The target, RNA polymerase subunit sigma-54 from Cryomorphaceae, presents a chemically mixed site in which strands, a loop and a helix lie close together. Its polar groups need new partners when a binder displaces water, while its nonpolar groups need a close fit. The problem is to satisfy both with the loops (CDRs) of a nanobody.

Target sequence: MDKTIQPVNFNASQDLLIHVGEIFDKLDKFNDKIVSADIYLKSLRETPTKEKKIEVRLFIPGKDIFIEQQADSFISAAQQAFDRLKVIIIKDKEKQKSY

Starting nanobody: QVQLVESGGGLVQAGDSLRLSCAASGRTNNLFNMAWFRQAPGKEREFVAAILLVGGKTYYADSVRGRFTISKDNAKNTVNLRMNSLKSEDTAIYYCAASRGLLGRKALRPELYQYWGQGTQVTVSS

Co-folded model of the target and the binder:
Amino acid sequence: MDKTIQPVNFNASQDLLIHVGEIFDKLDKFNDKIVSADIYLKSLRETPTKEKKIEVRLFIPGKDIFIEQQADSFISAAQQAFDRLKVIIIKDKEKQKSY
Amino acid sequence: QVQLVESGGGLVQAGDSLRLSCAASGRTNNLFNMAWFRQAPGKEREFVAAILLVGGKTYYADSVRGRFTISKDNAKNTVNLRMNSLKSEDTAIYYCAASRGLLGRKALRPELYQYWGQGTQVTVSS
Repeated sequence: MDKTIQPVNFNASQDLLIHVGEIFDKLDKFNDKIVSADIYLKSLRETPTKEKKIEVRLFIPGKDIFIEQQADSFISAAQQAFDRLKVIIIKDKEKQKSY
Repeated sequence: QVQLVESGGGLVQAGDSLRLSCAASGRTNNLFNMAWFRQAPGKEREFVAAILLVGGKTYYADSVRGRFTISKDNAKNTVNLRMNSLKSEDTAIYYCAASRGLLGRKALRPELYQYWGQGTQVTVSS
């Protein structure tokens, strides 16, 4: 799928952005209608754990799906966001089969 | 801070080839996309070509596809635009731009680029 991955107010390593991209590319296996994804990486300095947040907006024809996920690392946040989105896009594809 | 410097512009005849270069200096290790945009007199700025600095994937405007080639030279920290079969409608100021984000097909969007060069003039006479 086509995607944008933008670190918000910090400089991200190439390895980080490549890994995040690879995680979300796997969504294509579960729903072939996904047009694109916009992904933002944010570091939350104000939380007790200084957690990392990922915001993901998926664009599917006729709608978008938005989630945000926090974890102690961006990769963990991305993996958890992937798992949640997988459930959502599988259910969306099943509804499209309903008449 | 990142600085971008274009070079290689000039006056050429229709059908000629020209090579533009964009040298990046400063904190370049967090750049992911570089691109060329152009602006002709009285027209809006338009996308020309982009390259992902990791992996080298390229994107082109339809008006230049097959005629222009964007490439990178990692040893010189430069991005090049080879322009073949130039036409009078290619006359413009060509700008180099760079982004800290991985942009995909949204590489055509100028607002997603944080760094811009001063531009280099390309003039194609008939």

All structures and changes in binding described here come from computation, and none has been confirmed by measurement. Numbering runs sequentially along each chain and follows no antibody scheme.

At the start, binder residues Asn30, Phe32 and Val54 meet the target's loop and helix between Asn11 and Ile18. In CDR3, Arg100 hydrogen-bonds to target Asn11, Leu102 pairs backbones with target Ile5, Arg105 contacts target Asp2, and Lys106 forms a salt bridge with target Asp38.

## Round 1: N30I + K106N

Here N30I + K106N is examined, and predicted binding is enhanced. Ile30 still rests against target Asn11 but gives up asparagine's hydrogen bond to the Ala12 backbone. Asn106 trades the salt bridge for hydrogen bonds to target Thr4 and Asp38, a role suited to an amide that both donates and accepts. Binder Gly104 also gains a backbone bond with target Lys3. These gains plausibly outweigh the losses, and both swaps are kept.

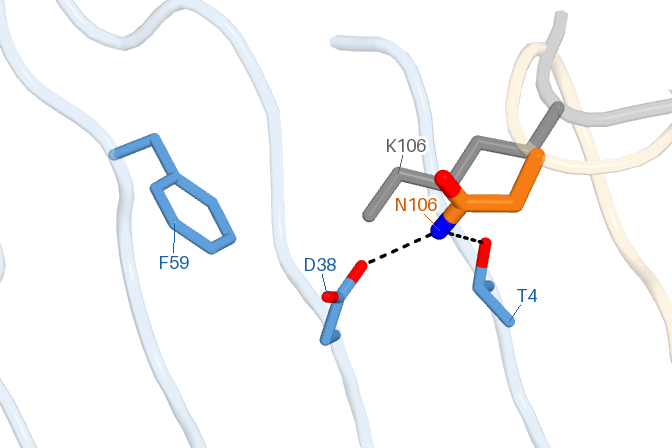
K106N near target Thr4, Asp38 and Phe59, with the old side chain gray, the new one orange and target residues blue. Throughout, dashed lines are the polar contacts of just the one model drawn; the text follows the consensus of the predictions, so the two can differ.

## Round 2: R100Q + L102I + Q114N

Introducing R100Q + L102I + Q114N leaves predicted affinity about the same. Gln100 preserves the hydrogen bond to target Asn11, suggesting that this bond needs no charge. Ile102, like leucine, covers target Ile5 and Leu17, and Asn114 loses only a glancing contact with target Gln6. The swaps are not carried forward.

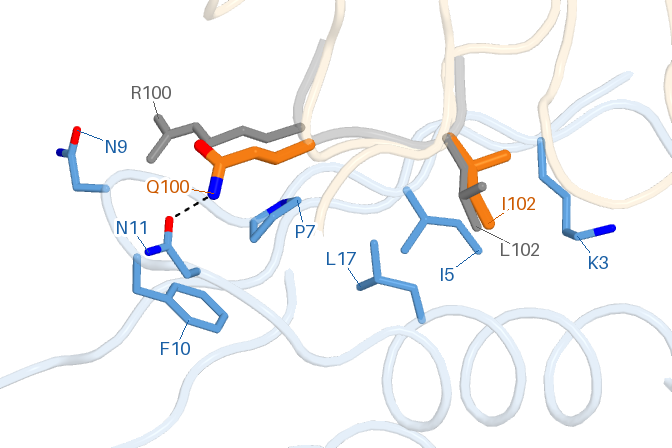
L102I + R100Q beside target Ile5, Asn11 and Leu17.

## Round 3: L102F + L103Y

If L102F + L103Y is introduced, binding is predicted to weaken sharply. In the best design so far, Leu102 lies against target Ile5 and Leu17, and the Leu103 backbone bonds to target Thr4. The variant cannot be placed reliably, so contacts cannot show which swap does the harm. Both are discarded.

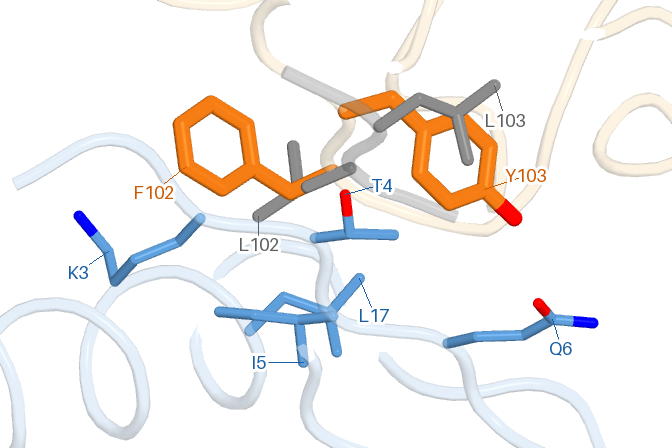
L102F + L103Y with target Thr4, Ile5 and Leu17.

## Round 4: V54L + G101Q

The V54L + G101Q variant is predicted to bind far worse and is dropped. Val54 normally touches target Gln14, while Gly101 skims target Ile5, Gln6 and Pro7. Both swaps add bulk, so crowding is possible, although no dependable model of the complex emerges to show it.

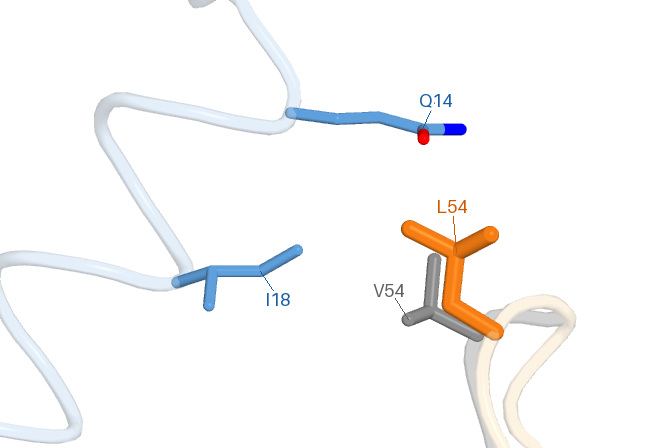
V54L laid onto the earlier design's pose, near target Gln14 and Ile18.

## Round 5: I30T + F32S + N106Y

With I30T + F32S + N106Y, computed binding is greatly diminished, and the binder's position becomes uncertain. The swaps alter Ile30 beside target Asn11, strip the Phe32 ring from target Gln14 and Leu17, and remove the amide that bonds to target Thr4 and Asp38. Any of these could matter, and none is retained.

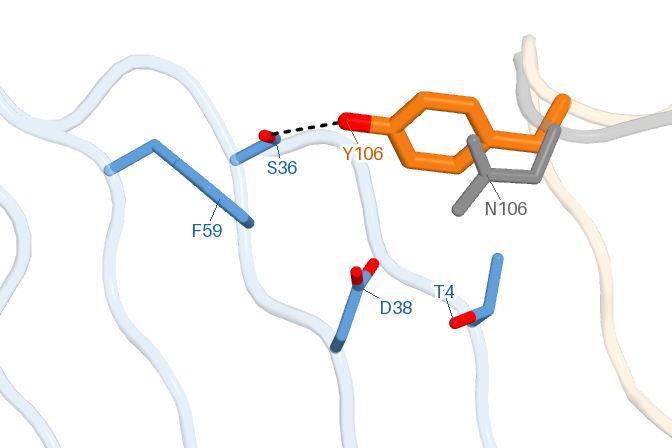
N106Y among target Thr4, Ser36, Asp38 and Phe59.

## Round 6: F32H + K57F

Introducing F32H + K57F lowers predicted affinity steeply, so the pair is rejected. Histidine offers target Leu17 a more polar partner than Phe32 does, and Phe57 removes a positive charge near target Asp2. Either could be costly, but the modelled complex is too uncertain to decide.

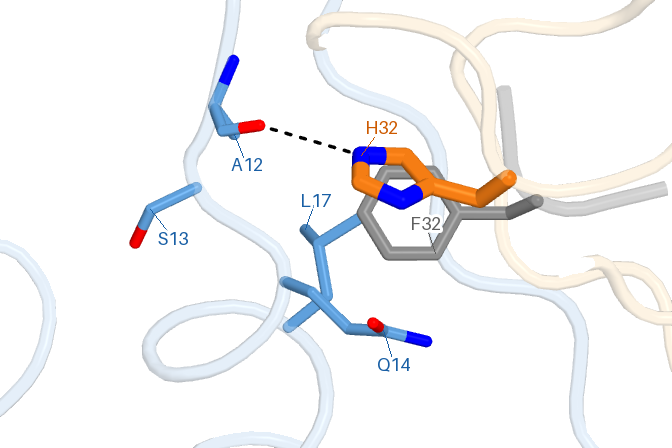
F32H near target Gln14 and Leu17.

## Round 7: G101A + L102Y

If G101A + L102Y is introduced, binding is expected to improve. Ala101 settles against target Gln6, which glycine only grazes, so its methyl group may fill a small gap. Tyr102 keeps the backbone pairing and packing with target Ile5 while exchanging contact with Leu17 for Lys3, whose long aliphatic stem can suit a ring. The swaps share the credit and enter the best design so far.

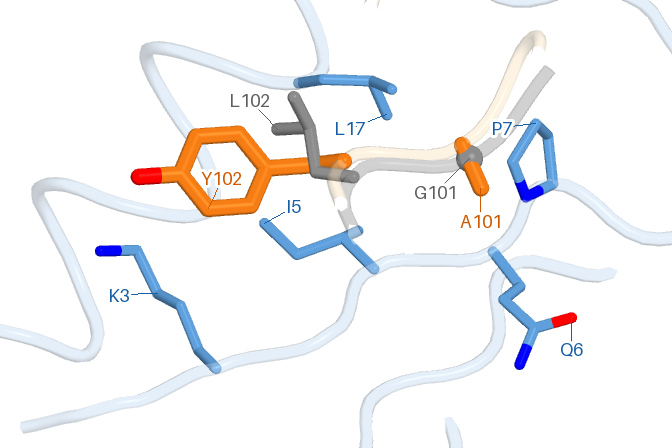
L102Y + G101A alongside target Lys3, Ile5 and Gln6.

## Round 8: F32H + L112R

The F32H + L112R variant binds worse in the prediction and is set aside. His32 stays against target Gln14 and Leu17 and adds a hydrogen bond to the Ala12 backbone. Arg112 brushes target Thr4, Gln6 and Tyr40, where leucine brushes only Gln6. These contacts may not repay the cost of drawing polar side chains out of water.

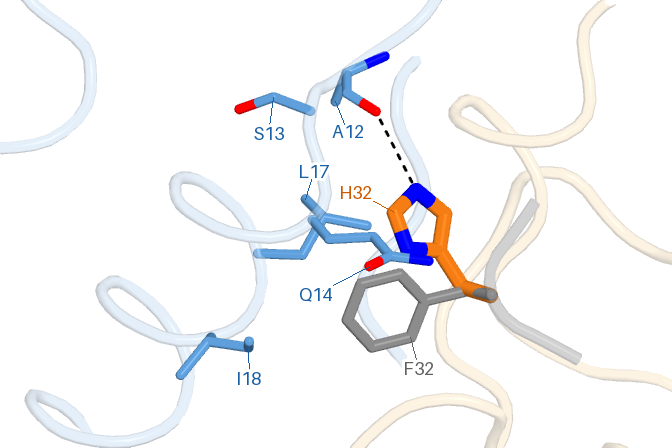
F32H with target Ala12, Gln14 and Leu17.

## Round 9: L112I

Here L112I is examined alone, and modelled binding is greatly diminished, with no trustworthy placement on the target. Leu112 makes only marginal contact with target Gln6, so the contacts do not explain the loss. Branching nearer the backbone might disturb the shape of CDR3. Leucine stays.

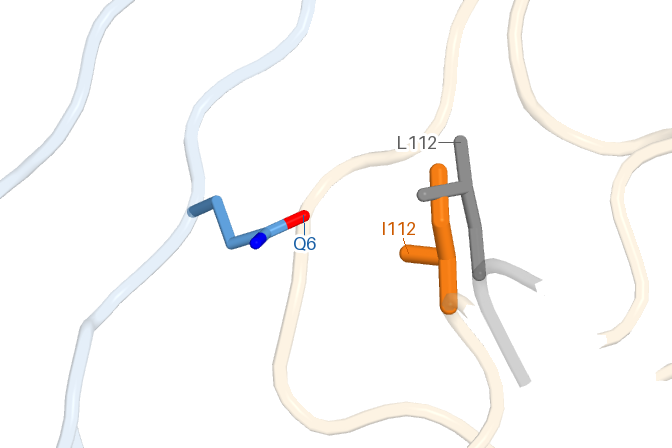
L112I next to target Gln6.

## Round 10: L103R + G104Q + Y115F

Introducing L103R + G104Q + Y115F greatly lowers computed affinity and leaves the binding geometry unresolved. Leu103 and Tyr115 scarcely reach the target, whereas Gly104 pairs backbones with target Lys3. A long side chain there might upset the pairing, though its effect is not isolated. All three swaps are dropped.

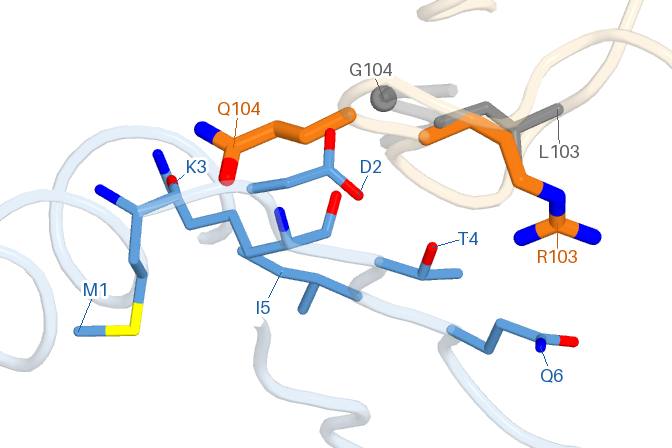
G104Q + L103R laid onto the earlier design's pose, beside target Met1 through Gln6.

## Round 11: R100K + L112F

If R100K + L112F is introduced, predicted binding improves. Lys100 keeps the hydrogen bond to target Asn11 but loses arginine's bond to the Phe10 backbone. Phe112 lies against target Thr4 and Gln6, replacing leucine's faint contact. The broad ring is a plausible source of the gain, since even polar residues offer carbon surfaces for packing. Both swaps are adopted.

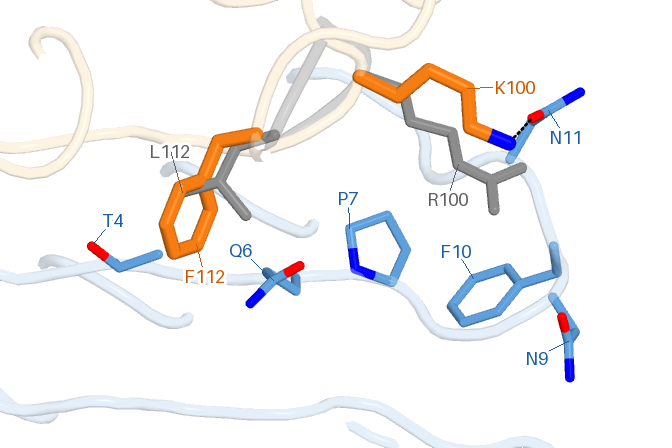
R100K + L112F with target Thr4, Gln6, Phe10 and Asn11.

## Round 12: L52Q

The L52Q variant is predicted to bind better and becomes the best design so far. Neither leucine nor glutamine at this CDR2 position touches the target consistently, so the contacts offer no explanation. An indirect effect on the neighbouring loops is possible.

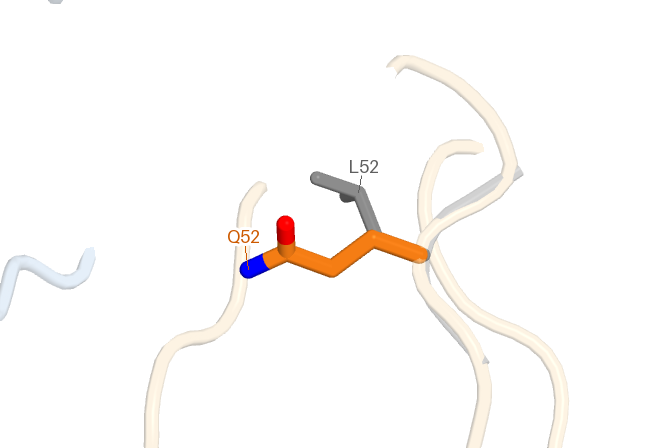
L52Q, with no target residue near enough to be drawn.

## Round 13: L31Y + F32I + G104A

With L31Y + F32I + G104A, predicted binding is strongly diminished. Tyr31 and Ala104 retain their backbone bonds to target Gln14 and Lys3, respectively. Ile32 still meets target Gln14 and Leu17 but exchanges Ser13 for Ile18. A branched chain may fit here less well than a flat ring, yet such similar contacts hardly explain so large a loss. The swaps are discarded.

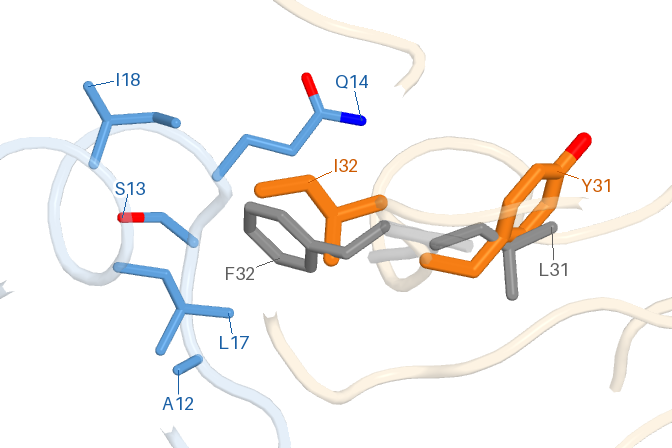
F32I + L31Y near target Ser13, Gln14, Leu17 and Ile18.

## Round 14: F32L + K100T + R105V

Introducing F32L + K100T + R105V lowers expected affinity sharply. Leu32 loses the ring's contact with target Ser13. Thr100, apparently too short to bond to target Asn11, only grazes Pro7 and Leu17. Val105 keeps arginine's packing and backbone bond with target Asp2 but removes a complementary charge. The losses may add up, and no swap is kept.

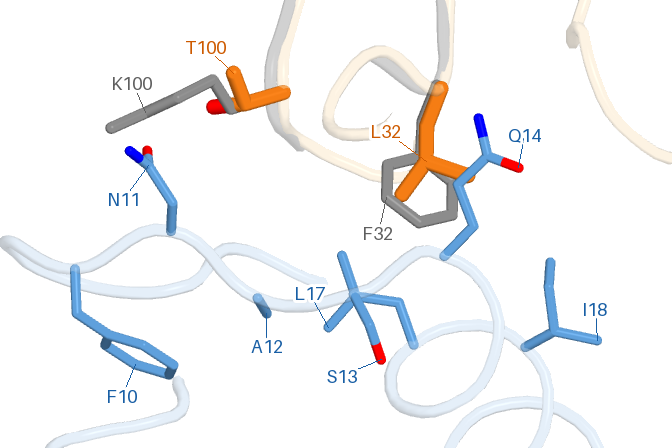
F32L + K100T with target Asn11, Ser13, Gln14 and Leu17.

## Round 15: F32L + K100G + A101G

If F32L + K100G + A101G is introduced, binding is predicted to weaken greatly, and no credible complex is found. The swaps remove the ring beside target Leu17, the amine that bonds to Asn11 and the methyl group against Gln6. Adjacent glycines may also make CDR3 too flexible. The best design so far is unchanged.

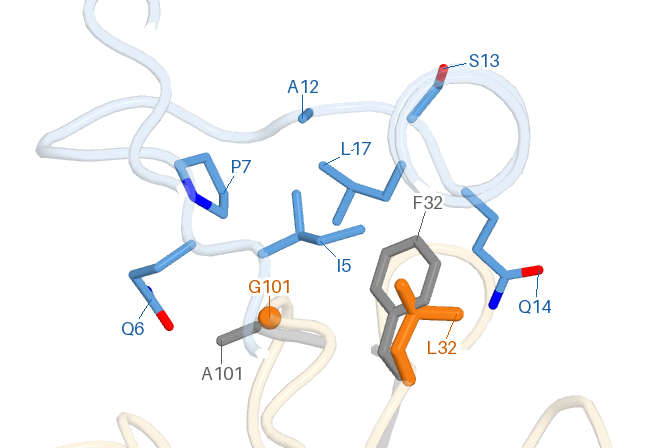
F32L + A101G near target Gln6, Gln14 and Leu17.

## Round 16: N33T + Y102I + Q114N

The N33T + Y102I + Q114N variant is computed to bind better, and all three swaps are kept. Ile102 holds its contacts with target Ile5 and trades tyrosine's contact with Lys3 for Leu17, a good aliphatic match. Positions 33 and 114 make no lasting target contact before or after. Elsewhere, binder Tyr59, Gly104 and Asn106 gain hydrogen bonds to target Asp2, Thr4 and Asp38, respectively, while Phe32 leaves target Ser13. The benefit may thus reflect a resettling of the whole interface.

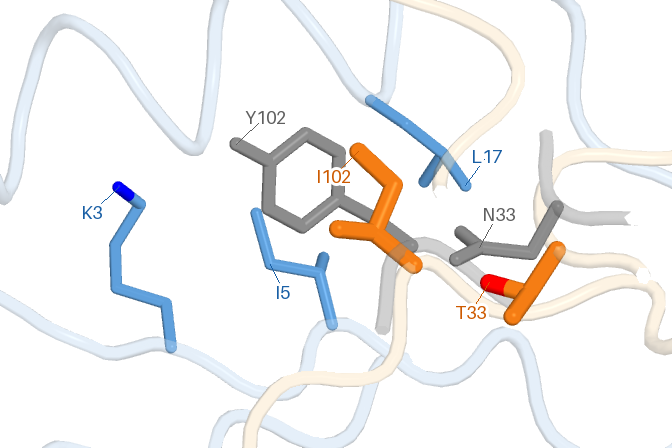
Y102I + N33T with target Lys3, Ile5 and Leu17.

## The resulting design

Round 16 gives the best design overall, with a confidently modelled interface and far better predicted binding than the start. It carries N30I + N33T + L52Q + R100K + G101A + L102I + K106N + L112F + Q114N.

Final sequence: QVQLVESGGGLVQAGDSLRLSCAASGRTNILFTMAWFRQAPGKEREFVAAIQLVGGKTYYADSVRGRFTISKDNAKNTVNLRMNSLKSEDTAIYYCAASKAILGRNALRPEFYNYWGQGTQVTVSS

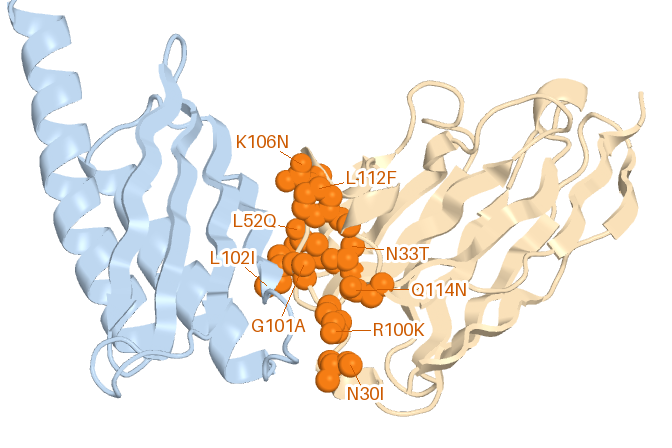
The whole final complex, with the target pale blue, the binder pale orange and side chains that differ from the start as orange spheres.

The predictions favor a CDR3 that runs along the target strand from Asp2 to Ile5, bonding through the backbone at binder positions 102, 104 and 105. Around this core they favor a small alanine at 101 against target Gln6, a hydrophobic side chain at 102 against Ile5, and phenylalanine at 112 over Thr4 and Gln6. The preferred polar partners are a long hydrogen-bond donor at 100 for target Asn11, asparagine at 106 for target Thr4 and Asp38, and binder Lys57 and Tyr59 for target Asp2. Binder Ile30, Phe32 and Val54 supply nonpolar cover for the loop and helix.

The predictions disfavor isoleucine at 112. Every variant that replaces Phe32, Leu103 or Gly104, or shortens position 100 to threonine or glycine, also fares worse, although those swaps are only tested alongside others.